User: A tyrosine stands out from a helix of my target, a transcriptional repressor from Bacillota, offering an aromatic ring in a largely polar site. I have an 82-residue minibinder for that surface.

Target: MDTDNLKNMLIEADIRPTFQRLKILEYLNLNHTHPTVDEIYINLCPIIPTLSKTTVYNTLKSFVKANIVDEIKIENTEIRYDIITEPHGHFKCKKCGTIYNFHFPYNLVDSEDLKDFEIDSKNIYLSGTCPKCQDADI

Starting binder: MSELLRELYQLLDEARQLGSPEAVEENAEYFESRKNQLYEIAKGQPEDYAEAFSLLAQINAAIDRGFEAHMAEMRSRRLRNQ

The predicted pose of the binder on its target:
């Protein structure tokens, strides 16, 4: 997704597309590393000297409220963030902490309990042990 | 003292008066706008740039004082509710 599309996402969500907001959203669009507030801040502060962690946090809150960004709450870990572009899942390895992305078919999670519900988003969060950590396990 | 530096010291004093996460959130757009405006002026005034940059860093630290306390409180609430 290019910069003009990111700007339009903010405008359509009634969020003023300031330089700092665009750079935060651009960072998430280019880096699918599921960053925390601190990680976003440390990577952007060299190019935005006026940026504070508070601005990053408040910006991400507004993006989550507008359904532009998803909060990833896996167990009792720090909150991580990802831009919402298509349905996908996250797997966290409990041993190394790595978060892996995977895609799933939109109809993968259908339940009769949700019949006739209008579903706006589907998110899958898994935890366990990744293959790399299983190979290293003694 | 230049007009730029006087305005930066005033903004620092204002940032230091923020006493709660709510006050920080309510004033976030004001501080973002003022910091960016004064930084653009500072880029055009090389004689003041180093001091202006230092003041901007102090303003950021004052704003972020409440952020760290807020995040610690939120983490504590999450652990109690788990």
């Amino acid at each position: 997704m290019d910069t003009d599309n990111l700007k339009n996402m903010l405008i359509e969500a009634d969020i003023r597309p300031t330089f700092q907001r665009l750079k935060i959203l651009e960072y998430l669009n280019l880096n699918h590393t599921h960053p925390t507030v601190d990680e976003i801040y440390i990577n952007l502060c060299p190019i935005i000297p006026t940026l504070s962690k508070t601005t990053v946090y408040n910006t991400l809150k507004s993006f989550v409220k507008a359904n532009i960004v998803d909060e990833i709450k896996i167990e009792n870990t720090e909150i991580r963030y990802d831009i919402i572009t298509e349905p996908h899942g996250h797997f966290k390895c409990k041993k190394c902490g790595t978060i892996y992305n995977f895609h799933f078919p939109y109809n993968l999670v259908d339940s009769e309990d949700l019949k006739d519900f209008e579903i706006d988003s589907k998110n899958i969060y898994l935890s366990g042990t990744c293959p790399k950590c299983q190979d290293a396990d003694i | 003292m230049s007009e730029l530096l006087r305005e930066l010291y005033q903004l620092l004093d204002e940032a230091r008066q923020l006493g709660s996460p709510e006050a920080v959130e309510e004033n976030a757009e004001y501080f973002e706008s003022r910091k960016n405006q004064l930084y653009e002026i500072a880029k055009g005034q090389p004689e003041d740039y180093a001091e202006a940059f230092s003041l901007l860093a102090q303003i950021n630290a004052a704003i972020d004082r409440g952020f760290e306390a807020h995040m610690a409180e939120m983490r504590s609430r999450r652990l109690r509710n788990q």

How do they meet?

Expert: Every structure and binding effect here is a computer prediction, with nothing measured. That tyrosine is target Y57, and binder F67, H70 and M71, on helix 3, rest against it. Earlier in that helix, N60 and D64 hydrogen-bond to the target backbone between P49 and T54. From binder helix 2, K35 and N36 reach target T50. This design is our first incumbent, the best so far, on which each variant is built.

User: Would you expect F67→K to help this binder engage the target?

Expert: No, it should hinder engagement. Binder F67 lies against target V37, K53, T54 and Y57, and with lysine the binder cannot be placed reliably. Losing the ring and putting a positive charge beside target K53 probably both hurt.

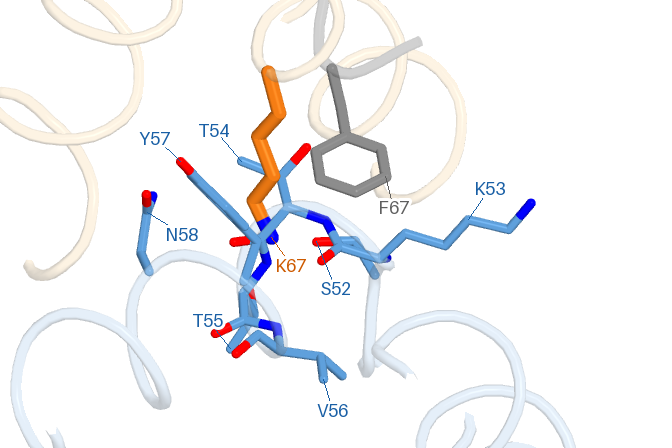
F67→K laid onto the earlier design's pose, with the old side chain gray, the new one orange and target S52 through N58 blue. In every panel, a dashed line is a polar contact in that particular model; some don't hold up in repeat predictions, and the text doesn't count them.

User: Where does the variant with L56→H, F67→M, H70→Q and Q82→Y land relative to the incumbent?

Expert: Below it, in the predictions. Binder F67 and H70 touched target Y57, Q82 hydrogen-bonded to target N76, and L56 had no steady partner. The new arrangement is uncertain, so blaming the loss of the rings beside Y57 is only an inference.

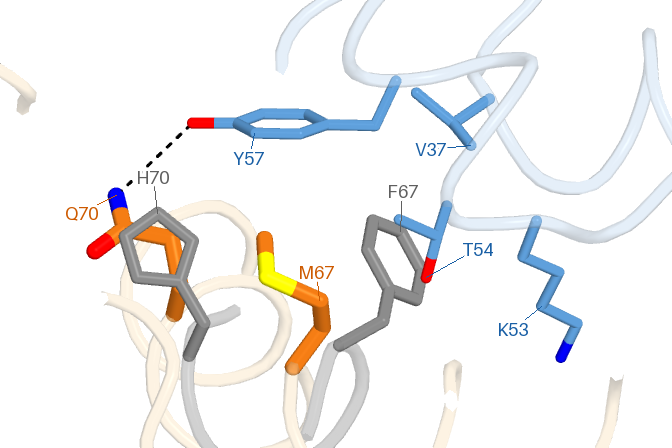
F67→M and H70→Q with target V37, K53, T54 and Y57.

User: Describe how the variant with D64→E, F67→M, E68→D and M71→A binds compared with the incumbent.

Expert: It is predicted to bind more weakly. These helix 3 positions supplied hydrogen bonds to target K53 and T54, a salt bridge to K53 and packing on Y57. No dependable complex emerges, and the four effects cannot be separated.

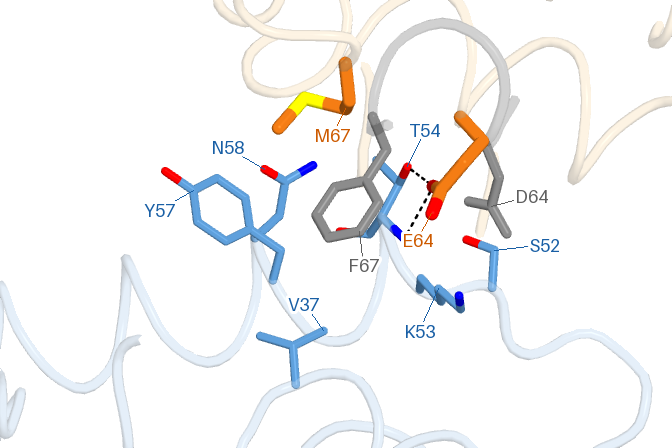
D64→E and F67→M with target V37, S52, K53, T54 and Y57.

User: What's the verdict on P21→W?

Expert: Very favourable: predicted binding improves greatly, making this the new incumbent. Binder P21, in helix 2, had no lasting contact, whereas tryptophan lies against target T54 and Y57. Its broad ring probably buries surface that proline could not reach.

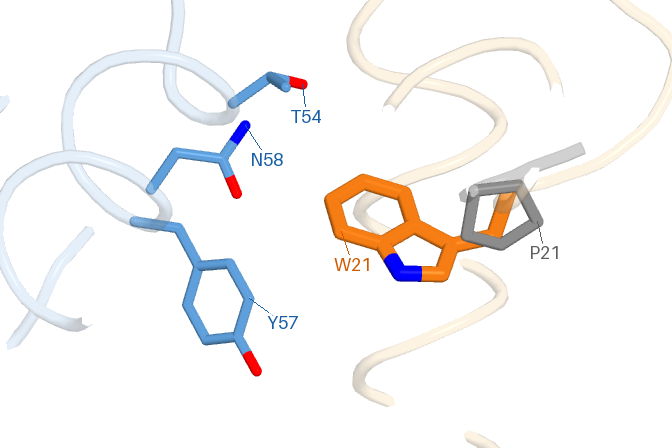
P21→W with target T54, Y57 and N58.

User: Is the variant with K35→R, N36→H, R78→E and Q82→K going to bind worse?

Expert: Yes, far worse, by prediction. Binder R35 keeps the hydrogen bond to target T50's backbone and adds one to S52, but H36 loses asparagine's bond to T50. Binder K82 gives up target N76, N60 loses its bond to target P49, and position 78 stays marginal. The lost hydrogen bonds plausibly outweigh the added one.

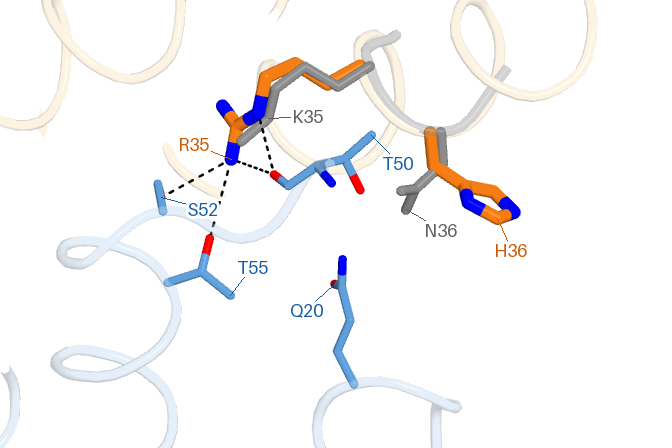
K35→R and N36→H with target Q20, T50, S52 and T55.

User: Would you expect E68→D to help engagement?

Expert: No, predicted engagement seems unaffected, so the incumbent stays. Either acid at this helix 3 position forms a salt bridge with target K53 while sitting near the like charge of target D38.

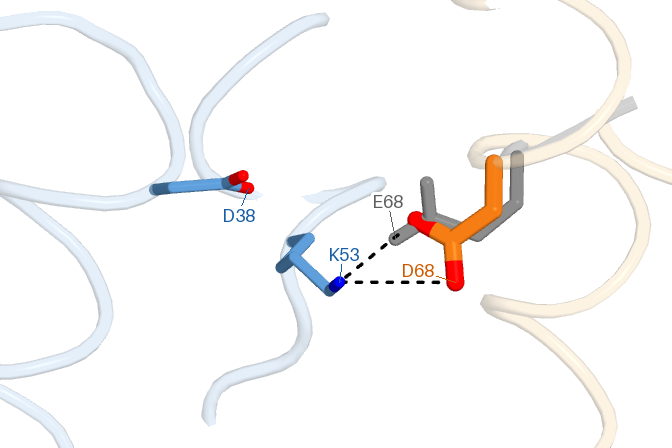
E68→D with target D38 and K53.

User: Where does the variant with V24→S, F53→M, N60→Q and M74→Y land?

Expert: Far below the incumbent in predicted binding, with no trustworthy placement. Binder N60 hydrogen-bonded to the backbone of target P49 and L51, and F53 rested on P49. Binder V24 and M74 only grazed target T54 and Y57, respectively. Glutamine may be too long for those backbone bonds, though it is not tested alone.

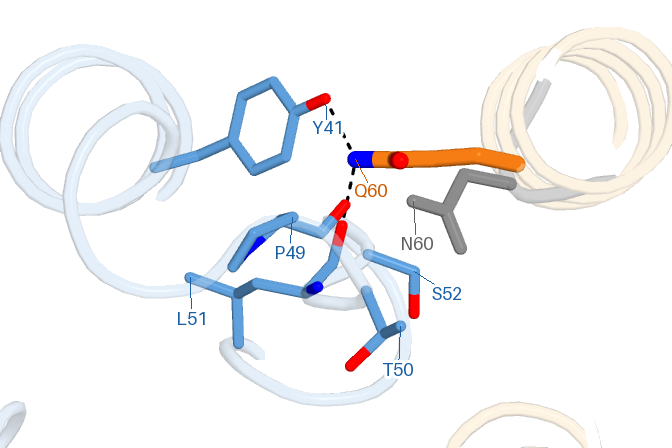
N60→Q with target P49, T50, L51 and S52.

User: Describe how the variant with E32→R, F53→M, I63→V and E68→R binds.

Expert: It should bind more weakly than the incumbent. Binder R32 makes fuller contact with target Q20 and T55 than glutamate did, but approaches the positive target R21. Binder R68 loses the salt bridge to target K53, M53 barely reaches target P49, and V63 still touches target T54. The charge reversals seem ill suited to these basic neighbours, and looser packing may contribute.

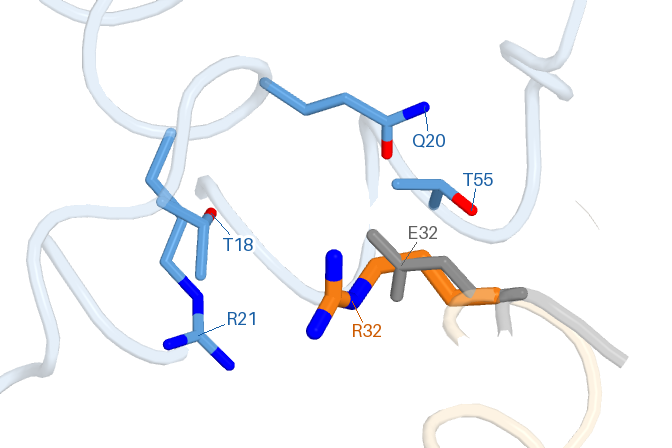
E32→R with target Q20, R21 and T55.

User: What's the verdict on E32→D, K35→E, N36→T and L79→Q?

Expert: Unfavourable, with much weaker predicted binding. Binder D32 gains a hydrogen bond to target T55, but E35 and T36 both lose theirs to target T50. Binder N60 shifts a backbone bond from target P49 to T50, and position 79 stays out of contact. Helix 2's loosened hold on T50 is a likely cause.

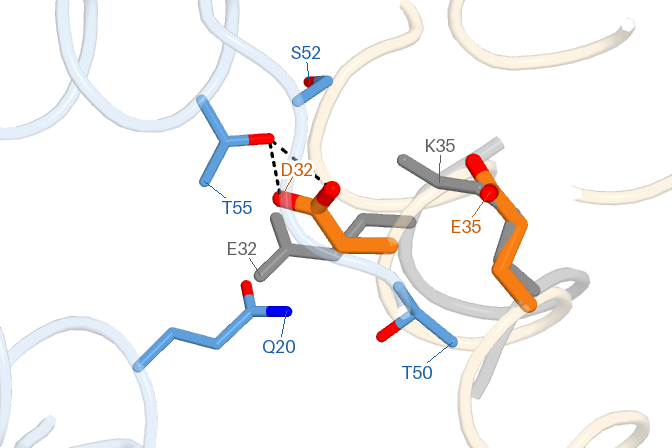
E32→D and K35→E with target Q20, T50, S52 and T55.

User: Is the variant with E25→A, E29→L, R75→M and Q82→M going to bind worse?

Expert: Yes, it is expected to. Binder M75 cannot keep arginine's salt bridge to target E78, and M82 drops the hydrogen bond to target N76. The faint contacts of binder E25 with target N58 and K61, and of E29 with target R16, also vanish. Nonpolar side chains seem a poor match for these polar edges.

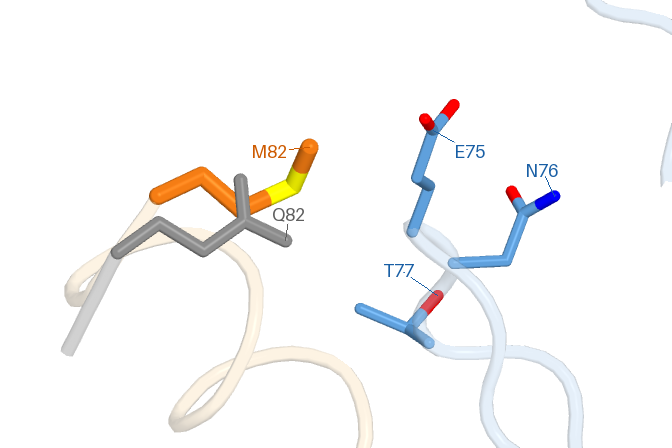
Q82→M with target E75, N76 and T77.

User: Would you expect A23→E, N36→D, F67→Y and E68→D to help?

Expert: No, modelled engagement is about the same, and none is carried forward. Binder D36 preserves the hydrogen bond to target T50, and Y67 keeps a ring on target V37, K53 and Y57, though not T54. Binder D68 still pairs with K53, now clear of target D38, while position 23 remains off the interface. The essential chemistry appears conserved.

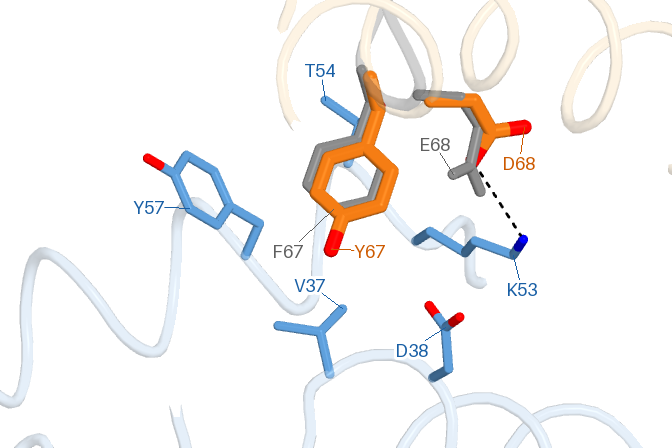
F67→Y and E68→D with target V37, D38, K53, T54 and Y57.

User: Where does the M71→G variant land relative to the incumbent?

Expert: Far below it, as computed. Binder M71 leaned on target Y57, and glycine has no side chain to do so. Glycine also tends to destabilise helices, so the cost may combine uncompensated loss of packing with a floppier helix 3.

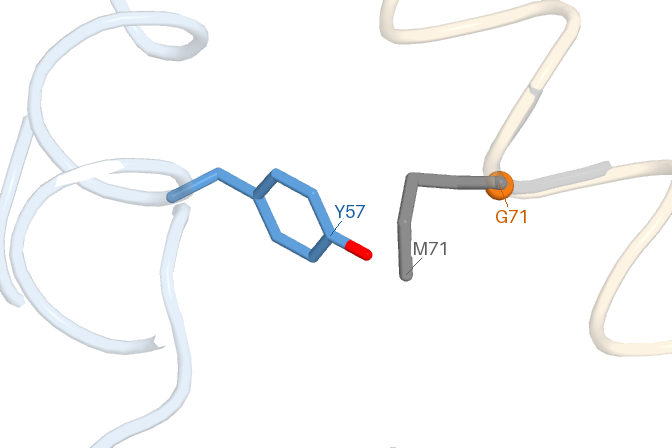
M71→G with target Y57.

User: Describe how the E25→Q variant binds compared with the incumbent.

Expert: It is predicted to bind more tightly and becomes the incumbent. Binder E25, in helix 2, only brushed target N58 and K61, while glutamine hydrogen-bonds to N58. An amide can both donate and accept hydrogen bonds, which probably suits an asparagine partner.

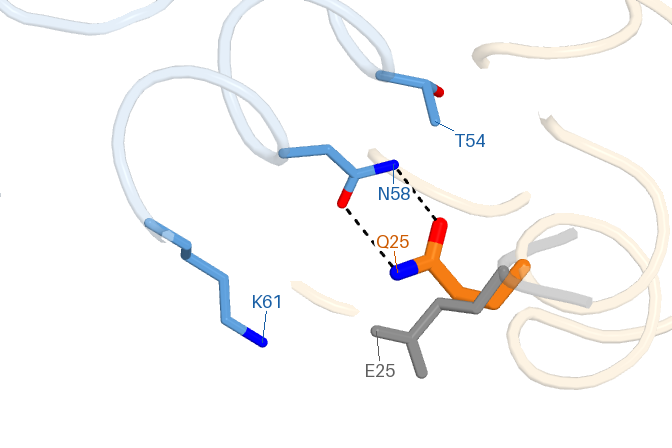
E25→Q with target T54, N58 and K61.

User: What's the verdict on R78→K?

Expert: Neutral. Predicted binding is essentially unchanged, so arginine stays. Near the end of binder helix 3, arginine skims target I79 and lysine skims target T77, so little seems to be at stake.

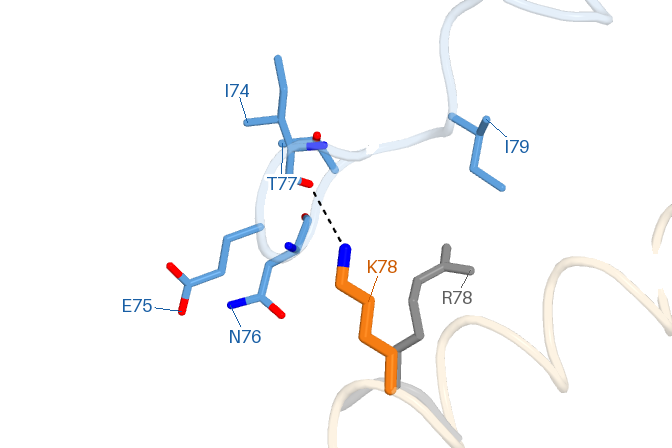
R78→K with target N76, T77 and I79.

User: Is the M74→F variant going to bind worse?

Expert: No, it should bind about equally, and the incumbent stands. Binder M74 grazed target Y57, whereas phenylalanine settles on target I79. Binder H70 gains packing and a hydrogen bond with Y57, and R75 meets target T77, but M71 comes off Y57. The gains and the loss may cancel.

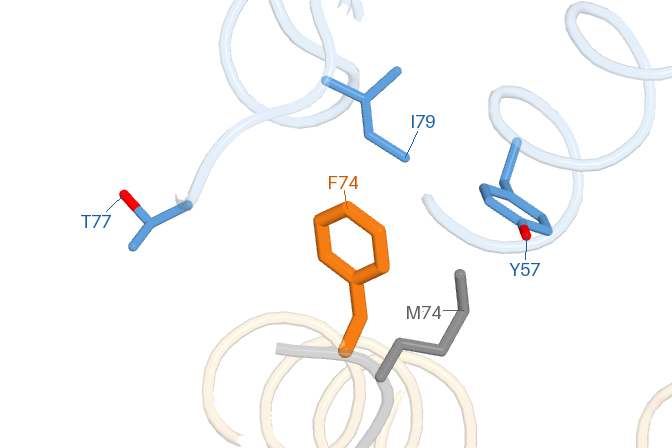
M74→F with target Y57, T77 and I79.

User: Would you expect E32→D, F53→L, F67→Y and E68→D to help?

Expert: Yes, they should help, and all four enter the incumbent. Like their predecessors, binder D32 hydrogen-bonds to target T55, L53 rests on target P49, and Y67 covers target V37, K53 and Y57. Binder D68 keeps the K53 salt bridge without crowding target D38, and N36 gains packing on target T50.

Reduced repulsion may contribute, but E68→D was neutral alone and in an earlier group with F67→Y. No single replacement can take the credit.

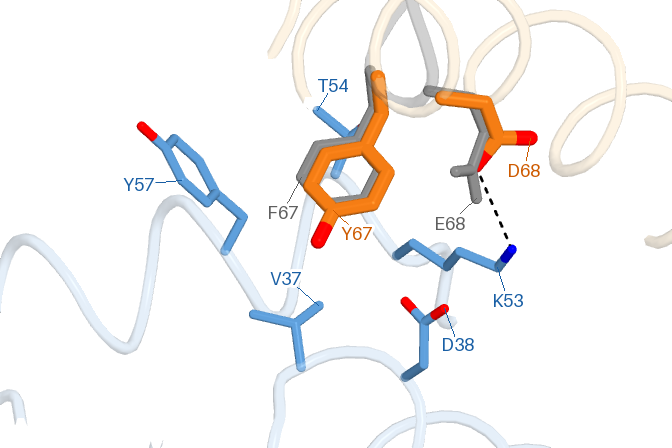
F67→Y and E68→D with target V37, D38, K53, T54 and Y57.

User: Where does the D64→W variant land?

Expert: Far below the incumbent, by prediction. Binder D64 hydrogen-bonds to the backbone of target K53 and T54 and to the T54 side chain. With tryptophan, no convincing complex forms in the model. The bulky ring cannot reproduce those bonds and probably does not fit.

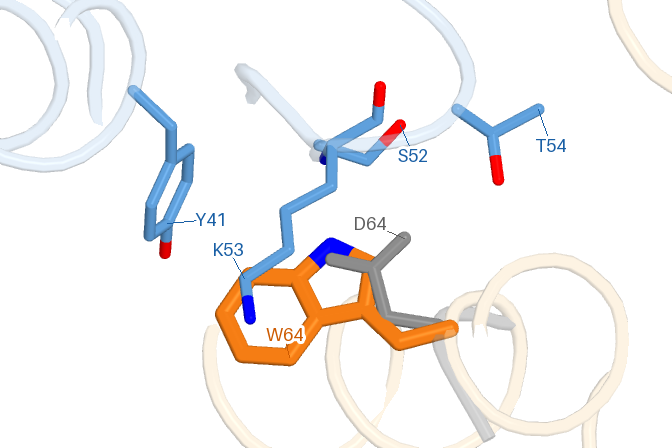
D64→W with target Y41, S52, K53 and T54.

User: Which design is best overall?

Expert: The one carrying P21→W, E25→Q, E32→D, F53→L, F67→Y and E68→D: MSELLRELYQLLDEARQLGSWEAVQENAEYFDSRKNQLYEIAKGQPEDYAEALSLLAQINAAIDRGYDAHMAEMRSRRLRNQ

It is predicted to bind far better than the start, and its interface is modelled with confidence.

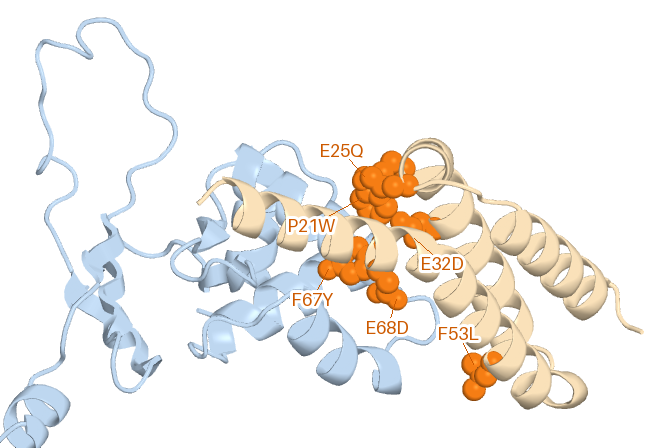
The whole final complex, with the target pale blue, the binder pale orange and side chains that differ from the start as orange spheres.

User: What does this target want from a binder?

Expert: The predictions favour large side chains around target Y57: tryptophan at binder position 21, phenylalanine or tyrosine at 67, and methionine at 71. Along target P49 to T54, they favour precise hydrogen bonding from binder D64, N60, K35 and asparagine or aspartate at 36, with leucine or phenylalanine at binder 53 against target P49.

Around that core, they favour binder Q25 for target N58, acids at binder 32 and 68 for target T55 and K53, and binder R75 for target E78. Several of these preferences rest on grouped replacements and are less certain.

The clearest things to avoid in the binder are tryptophan at 64, glycine at 71 and lysine at 67. More tentatively, the predictions also disfavour lengthening N60, placing positive charges at 32 or 68, giving up the hydrogen bonds to target T50, and making the polar rim hydrophobic.